The surface this binder covers is largely helical, with leucines and tyrosines set among aspartates and glutamines, and is bordered by loops that include the start of the chain. It belongs to a bAvd-like domain-containing protein from Desulfobacterales.

The target sequence is: MTLQTGDIHALTRVYDLLLWIIPVLEKYPKTQKFLLADRIETGLLDIQDLLLQAVYTKQKLQALHQSNMRLEQIRFLIRLSKDLRFLGLKQYEHASGRVDEIGREIGGWIRHCRGRETQ

The binder, a nanobody, starts as: DVQLVESGGGLVQPGGSLRLSCAASGDLSRFNVVGWYRQAPGKQRELVATITRSGTPQYADSVKGRFTISRDNAKNTVYLQMNSLRPEDTAVYYCNALIWRIGRGLREYWGQGTLVTVSS

Predicted complex (target, then binder):
């Protein structure tokens, strides 16, 4: 099976964020790693899996909407990380920007799928 | 090298149940998505169900509400619980696993298949 160009973009964005954020999450206070850092990392890995599910099924919208739901949860956890001072302002802005990019890719994918359904 | 071994197929009456198992060599958590496909004689292989590493399932419309996919990390096994079986569910069922890695691309693995026959 071969991934489409748009599918590769979304997966690549998620991988890039994981590559950057994992070392940052390892610096969280030990008492919060399970509740916050682990949830952020696990949520991003889950989005990767959900995007792959979307590639390999005809009914893509469910997986894409679940990806969006996970992304919103991650957005809140990243904001909470900043408010608790586990992330500095520049780290927060970078992470939030990367989340926004992923959201735009998923949203574009959803619009593409809806266009094909209305044909 | 990855091996997937299906079991649990057989002959069952309409309305009956079967539970398929897919045992993976090595660590099941390595696969981004694991699932089941089926192929009836003379037809194309079709997706039945998939499950992510975290346990998020997806189902084909034709089996939604009747089939449940699950995983047991301790046993390195993925299950397909098939209830309310119909003659149109008759097929060879194949376990499938996907690994995607940046720079290495997508790798796909298939089992040998297990036959499910739903007949009076």
């Amino acid at each position: 099976m071969t991934l489409q160009t748009g599918d590769i973009h979304a997966l690549t964005r998620v991988y890039d964020l994981l590559l950057w954020i994992i070392p940052v999450l390892e610096k969280y206070p030990k008492t919060q790693k399970f509740l916050l850092a682990d949830r952020i990392e696990t949520g991003l890995l889950d989005i990767q899996d959900l995007l792959l599910q979307a590639v390999y099924t005809k009914q893509k919208l469910q997986a894409l909407h679940q990806s969006n739901m996970r992304l919103e949860q991650i957005r809140f956890l990243i904001r909470l990380s900043k408010d608790l001072r586990f992330l500095g302002l520049k780290q927060y802005e970078h992470a939030s920007g990367r989340v926004d990019e992923i959201g735009r890719e998923i949203g574009g994918w959803i619009r593409h799928c809806r266009g094909r359904e209305t044909q | 090298d990855v091996q997937l071994v299906e079991s649990g197929g057989g002959l069952v009456q309409p309305g009956g149940s079967l539970r398929l198992s897919c045992a993976a060599s090595g660590d099941l958590s390595r696969f981004n998505v694991v699932g089941w496909y089926r192929q009836a004689p003379g037809k194309q292989r079709e997706l039945v169900a998939t499950i992510t590493r975290s346990g998020t399932p997806q189902y084909a419309d034709s089996v939604k509400g009747r089939f449940t996919i699950s995983r047991d990390n301790a046993k390195n096994t993925v299950y397909l619980q098939m209830n309310s079986l119909r003659p149109e569910d008759t097929a060879v069922y194949y376990c499938n696993a996907l690994i995607w890695r940046i720079g290495r691309g997508l790798r796909e693995y298939w089992g040998q298949g297990t036959l499910v026959t739903v007949s009076s």

All structures and outcomes here are computed, with each effect judged by comparing modelled interfaces, and nothing is measured. Residues are numbered sequentially along each chain, not by an antibody scheme. Each trial makes its swaps in the incumbent, the best design so far.

What does S54T do in CDR2, where the binder's Ser54 hydrogen-bonds to the target's Asp46? The swap is predicted to be strongly deleterious, and no reliable bound arrangement emerges. Threonine keeps the hydroxyl, so its extra methyl group may crowd the site or turn the hydroxyl away from the acid.

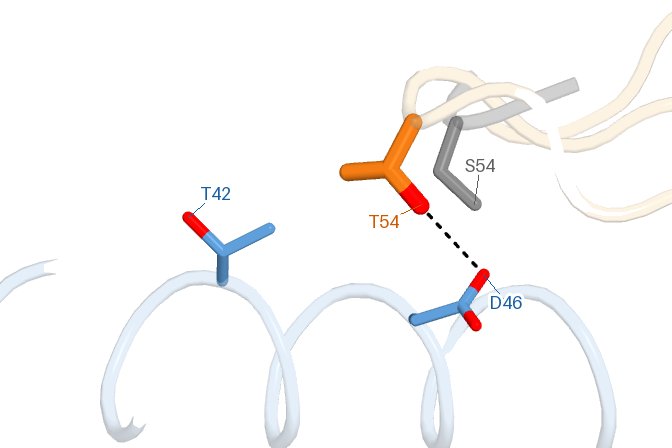
S54T beside the target's Thr42 and Asp46, with the old side chain gray, the new one orange and target residues blue. In every panel, a dashed line is a polar contact in that particular model; the text follows the consensus of the predictions, so the two can differ.

In CDR3, Ile102 rests against the target's Thr12 and Tyr15. How does I102F fare? It is predicted to be neutral, so the starting design stays. Phenylalanine meets the same residues, suggesting that this spot has room for a ring but does not reward one.

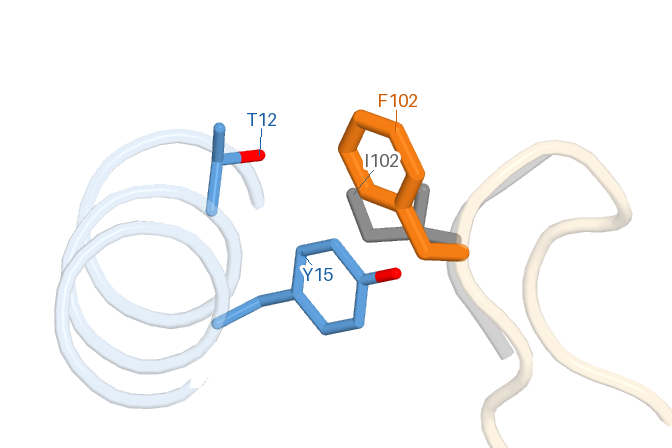
I102F with the target's Thr12 and Tyr15.

What happens when T52N and E108M come together? The binder's Thr52 lies against the target's Asp49 and Gln53, and Glu108, in CDR3, against its Met1. This variant is predicted to bind far more weakly and has no dependable placement. Asparagine may fit poorly where threonine's methyl group sat, but the pair cannot be separated.

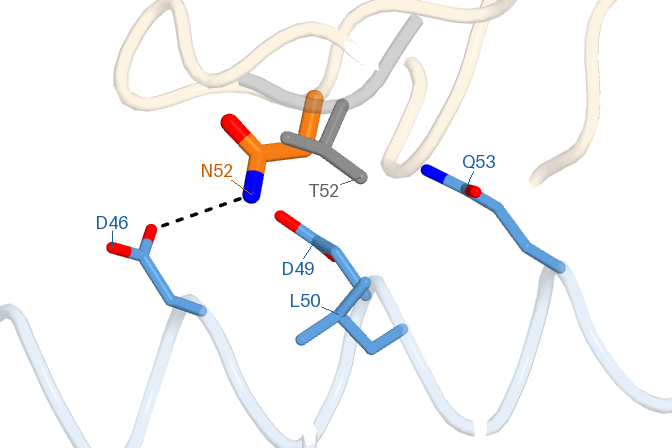
T52N among the target's Asp46, Asp49, Leu50 and Gln53.

Leu106 of CDR3 leans on the target's Tyr56. What follows from L106R? The prediction is strongly deleterious, with the binder's position left uncertain. A long, charged side chain may be hard to accommodate where a compact nonpolar one sat.

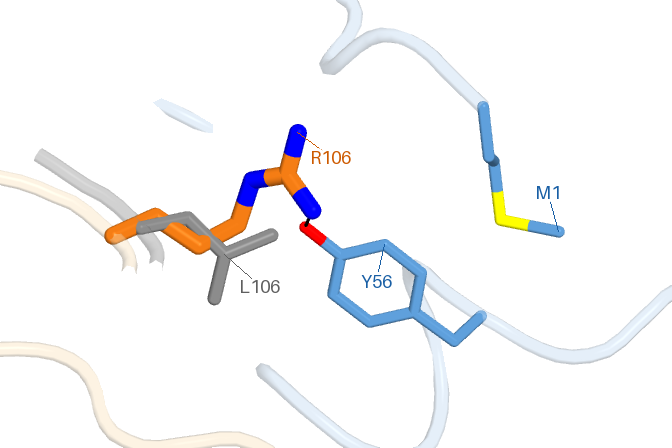
L106R near the target's Met1 and Tyr56.

And what of L106P, at that same contact with Tyr56? This swap is predicted to be neutral and is not kept. Proline only grazes the target's Leu52 and Tyr56. The binder's Leu98 gains contact with Leu52, while its Asn32 loses a hydrogen bond to the target's Gln48. These shifts may offset one another, and close packing at 106 appears dispensable.

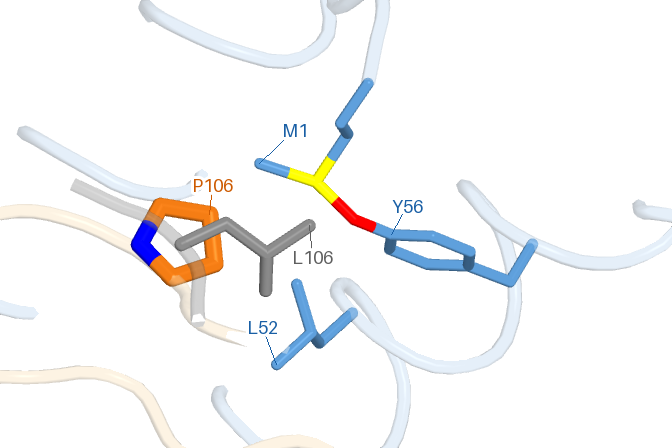
L106P with the target's Met1, Leu52 and Tyr56.

How does R53K combine with L106Y? The binder's Arg53 lies against the target's Asp49, making a salt bridge and a backbone hydrogen bond, while Leu106 touches Tyr56. The pair is predicted to be strongly deleterious and yields no trustworthy complex. Lysine keeps the charge but lacks arginine's broad hydrogen-bonding head, and tyrosine adds bulk. Either could be responsible.

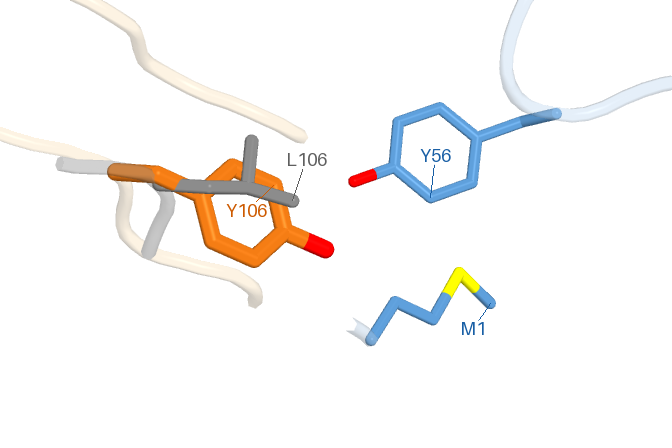
L106Y, laid onto the incumbent's pose, near the target's Met1 and Tyr56.

Ile102 still touches the target's Thr12 and Tyr15, so what does I102L change? It is predicted to be neutral, leaving the incumbent in place. Leucine keeps Tyr15 and lets go of Thr12, which suggests that the threonine contact contributes little.

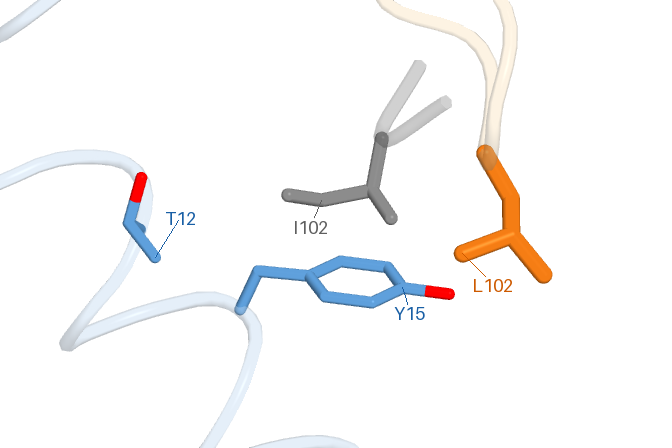
I102L with the target's Thr12 and Tyr15.

What is the effect of T52S with W100F? The binder's Thr52 meets the target's Asp49 and Gln53, and Trp100 of CDR3 spreads across Leu3, Leu11, Gln48 and Leu52. Much weaker binding is predicted, and the modelled binder finds no settled position. Both swaps remove nonpolar surface, but this trial cannot show which matters, or whether size is the cause.

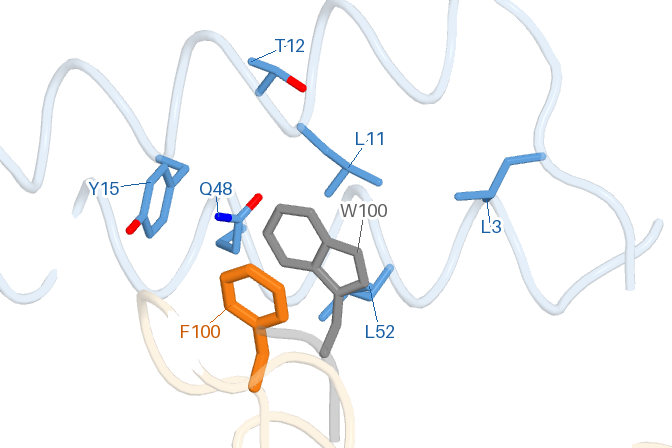
W100F among the target's Leu3, Leu11, Tyr15, Gln48 and Leu52.

Pro57 in CDR2 only brushes the target's Gln53. How does P57Y turn out? It is predicted to be deleterious, with no clear docking arrangement. So slight a contact does not explain the loss, though proline's rigid backbone may help hold the loop in shape.

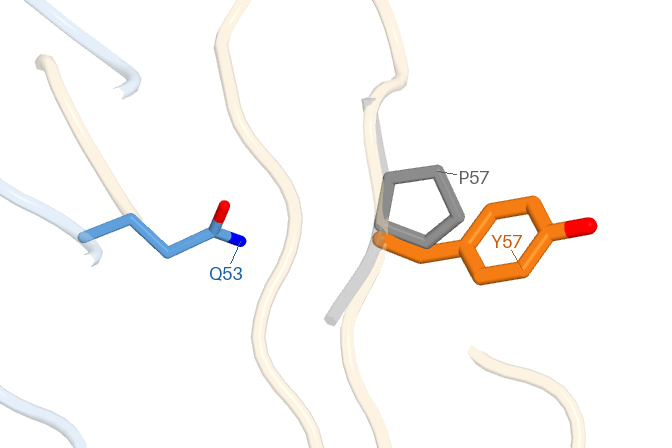
P57Y near the target's Gln53.

What does E108V do, given that the binder's Glu108 touches the target's Met1? The predicted effect is neutral, and the swap is set aside. Valine leaves Met1 and makes only glancing contact with Tyr56, so neither the charge nor the Met1 contact seems essential.

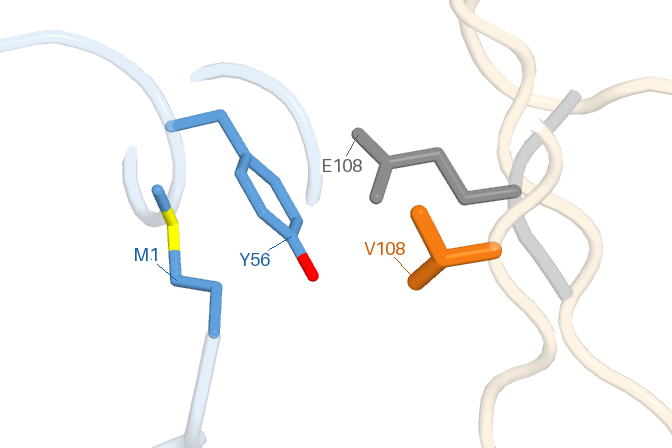
E108V with the target's Met1 and Tyr56.

In CDR2, Thr52 contacts the target's Asp49 and Gln53, and Gln58 also lies against Gln53. What comes of T52I with Q58N? The variant is predicted to bind more tightly and becomes the incumbent. Ile52 sits against the target's Asp46, Asp49 and Leu50, while Asn58 hydrogen-bonds to Gln53 and Gln66 and touches Gln62.

Nearby, the binder's Thr56 gives up Leu50 and its backbone bond to Gln53 for a hydrogen bond to Arg70. Its Thr50 gains packing against Gln53, and its Leu106 reaches the target's Leu52. Nonpolar cover for Leu50 and amide pairing with the glutamines are both plausible gains, so the credit stays shared.

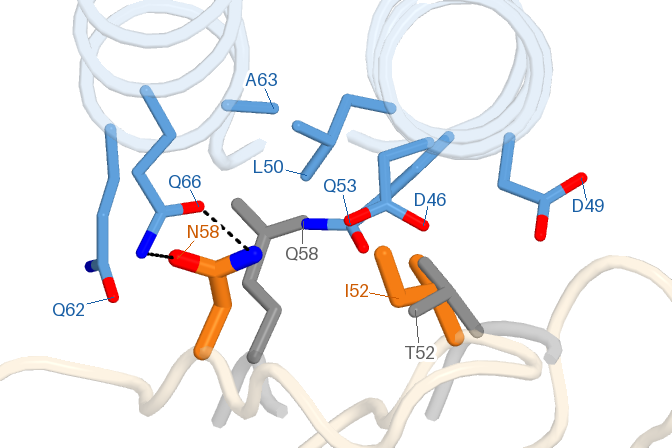
Q58N and T52I with the target's Asp46, Asp49, Leu50, Gln53, Gln62 and Gln66.

How do T50N and T56M fare together? The binder's Thr50 touches and hydrogen-bonds to the target's Gln53, and Thr56 bonds to Arg70. The pair is predicted to be beneficial and is carried forward. Asn50 keeps a hydrogen bond to Gln53, while Met56 lies along Leu50 and Gln66 and restores the backbone bond to Gln53.

Ile52 shifts from the target's Asp46 to Gln53, Asn58 loses its Gln53 bond but reaches Thr57, and Arg53 loses a bond to Gln48. Methionine's flexible, nonpolar chain plausibly suits Leu50, although this trial does not isolate it.

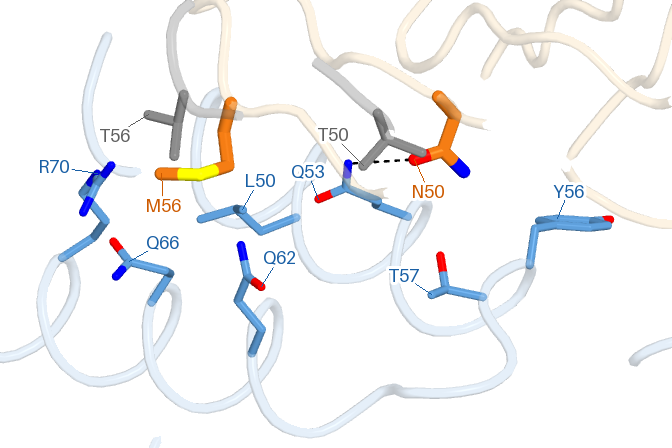
T56M and T50N with the target's Leu50, Gln53, Thr57, Gln66 and Arg70.

The binder's Arg53 holds the target's Asp49 through a salt bridge and a backbone hydrogen bond. What does R53Q do? It is predicted to bind more weakly. Glutamine scarcely reaches Asp49 and has no charge to pair with it, so the lost salt bridge is the likely cost.

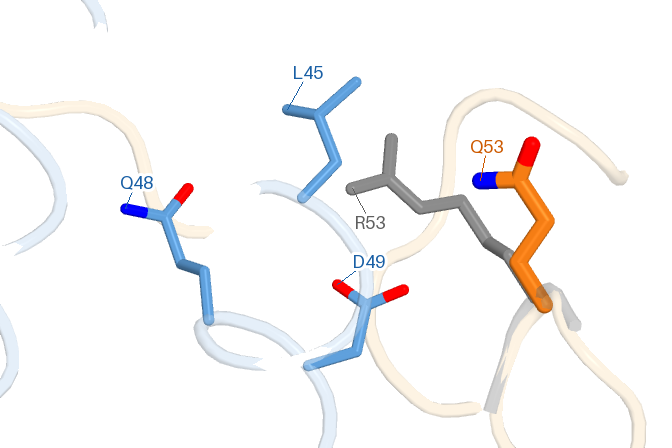
R53Q beside the target's Leu45, Gln48 and Asp49.

What does I102L do in the present incumbent, where Ile102 touches just the target's Tyr15? Once again it is predicted to be neutral and is not adopted. Leucine keeps that contact, and the binder's Leu106 picks up the target's Leu3. Tyr15 seems indifferent to the exact shape of its nonpolar partner.

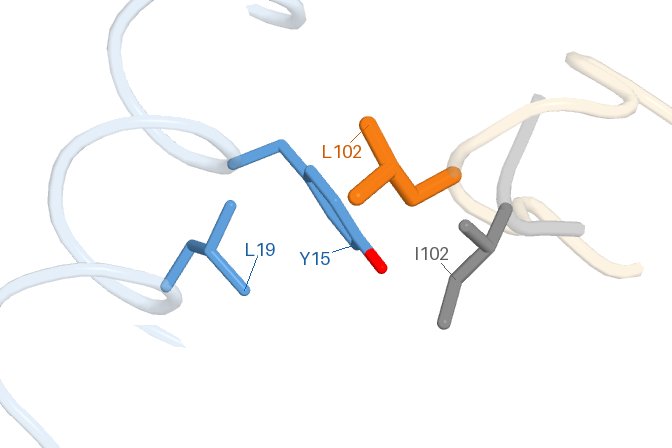
I102L with the target's Tyr15 and Leu19.

The binder's Asn50 hydrogen-bonds to the target's Gln53. What results from N50T, which restores the original residue? The reversal is predicted to be deleterious. Threonine still bonds to Gln53 and also presses against it, but Ile52 loses its contact with that glutamine, Met56 its backbone bond to it, and Asn58 its contact with Thr57.

New contacts with the target's Asp46, Gln48 and Gln62 apparently do not compensate. Asn50 therefore helps in this setting, perhaps by letting its neighbours settle around Gln53.

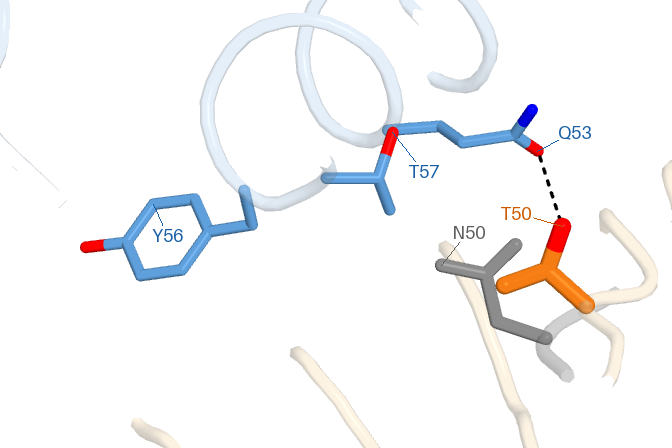
N50T with the target's Gln53, Tyr56 and Thr57.

What about I52R, where the binder's Ile52 nestles against the target's Asp49, Leu50 and Gln53? It is predicted to be strongly deleterious, and no credible complex forms in the model. Although acids lie close by, the space probably suits a compact side chain and cannot take arginine's length and charge.

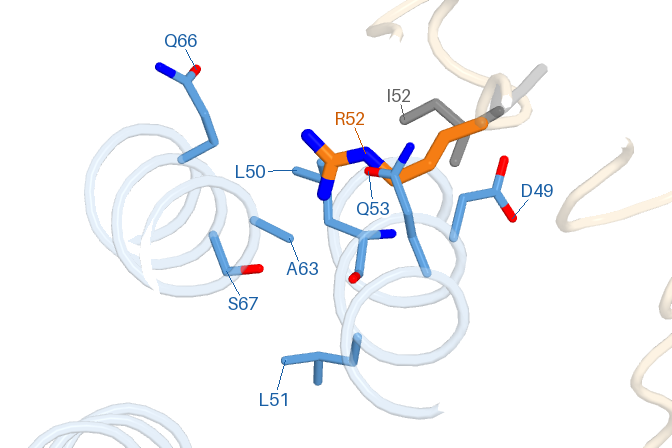
I52R, laid onto the incumbent's pose, among the target's Asp49, Leu50, Gln53 and Gln66.

The binder's Trp100 now covers the target's Leu11, Tyr15, Gln48 and Leu52. How does W100L compare? This variant is predicted to bind more tightly and takes over as the incumbent. Leucine touches only Leu3 and Gln48, so broader contact cannot explain the gain. It may let CDR3 sit more comfortably, though the earlier result with phenylalanine, confounded by T52S, cautions against assuming that any smaller residue would do.

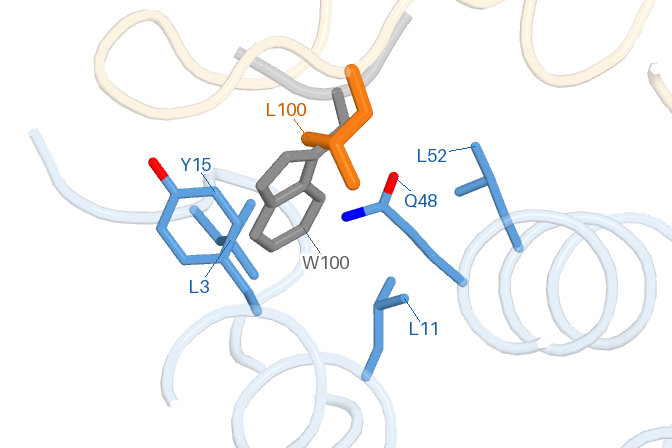
W100L among the target's Leu3, Leu11, Tyr15, Gln48 and Leu52.

What happens with I52T and R53H? The binder's Ile52 contacts the target's Asp49, Leu50 and Gln53, and Arg53 forms the salt bridge to Asp49. Weaker binding is predicted for the pair. Threonine keeps the same neighbours, but histidine hardly meets Asp49, and the binder's Ser54 loses its bond to Asp46. Losing the hold on both acids is a plausible cause, consistent with R53Q, though I52T may contribute.

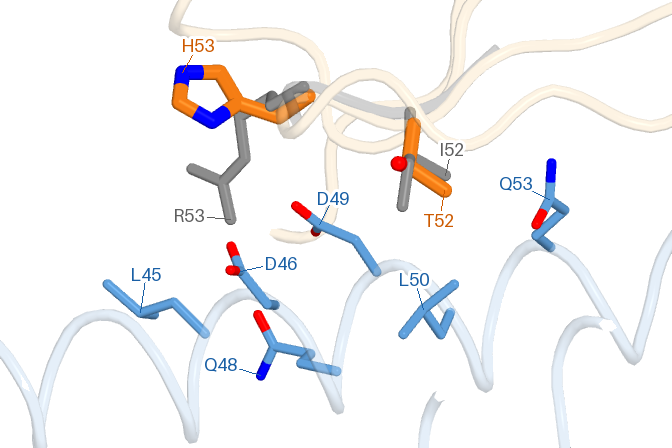
I52T and R53H with the target's Asp46, Asp49, Leu50 and Gln53.

The best design overall carries T50N, T52I, T56M, Q58N and W100L. It is predicted to bind far more tightly than the start, with a confidently modelled interface.

Its sequence is: DVQLVESGGGLVQPGGSLRLSCAASGDLSRFNVVGWYRQAPGKQRELVANIIRSGMPNYADSVKGRFTISRDNAKNTVYLQMNSLRPEDTAVYYCNALILRIGRGLREYWGQGTLVTVSS

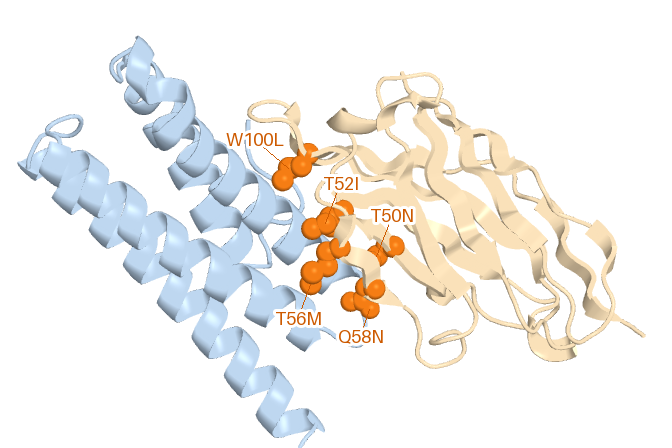
The whole final complex, with the target pale blue, the binder pale orange and the side chains that differ from the start as orange spheres.

The predictions favor a binder whose CDR2 closely fits the target's helix from Asp46 to Gln53. The acids want a small hydroxyl, Ser54, for Asp46 and a positive charge, Arg53, for Asp49, with Asn32 of CDR1 bonding to Gln48 and Asp49. The target's Leu50 takes nonpolar cover from Ile52 and Met56, and its Gln53 and Thr57 are met by the amides of Asn50 and Asn58. Of these CDR2 gains, only Asn50 is tested alone.

In CDR3, the predictions favor leucine over tryptophan at 100, facing the target's Leu3 and Gln48, while Leu98 covers Leu52 and Tyr56. Position 102 accepts several nonpolar shapes against Tyr15, 106 tolerates leucine or proline, and 108 needs no charge. The changes to avoid in the binder are arginine at 52 or 106, glutamine in place of Arg53, threonine at 54 or back at 50, and tyrosine in place of Pro57.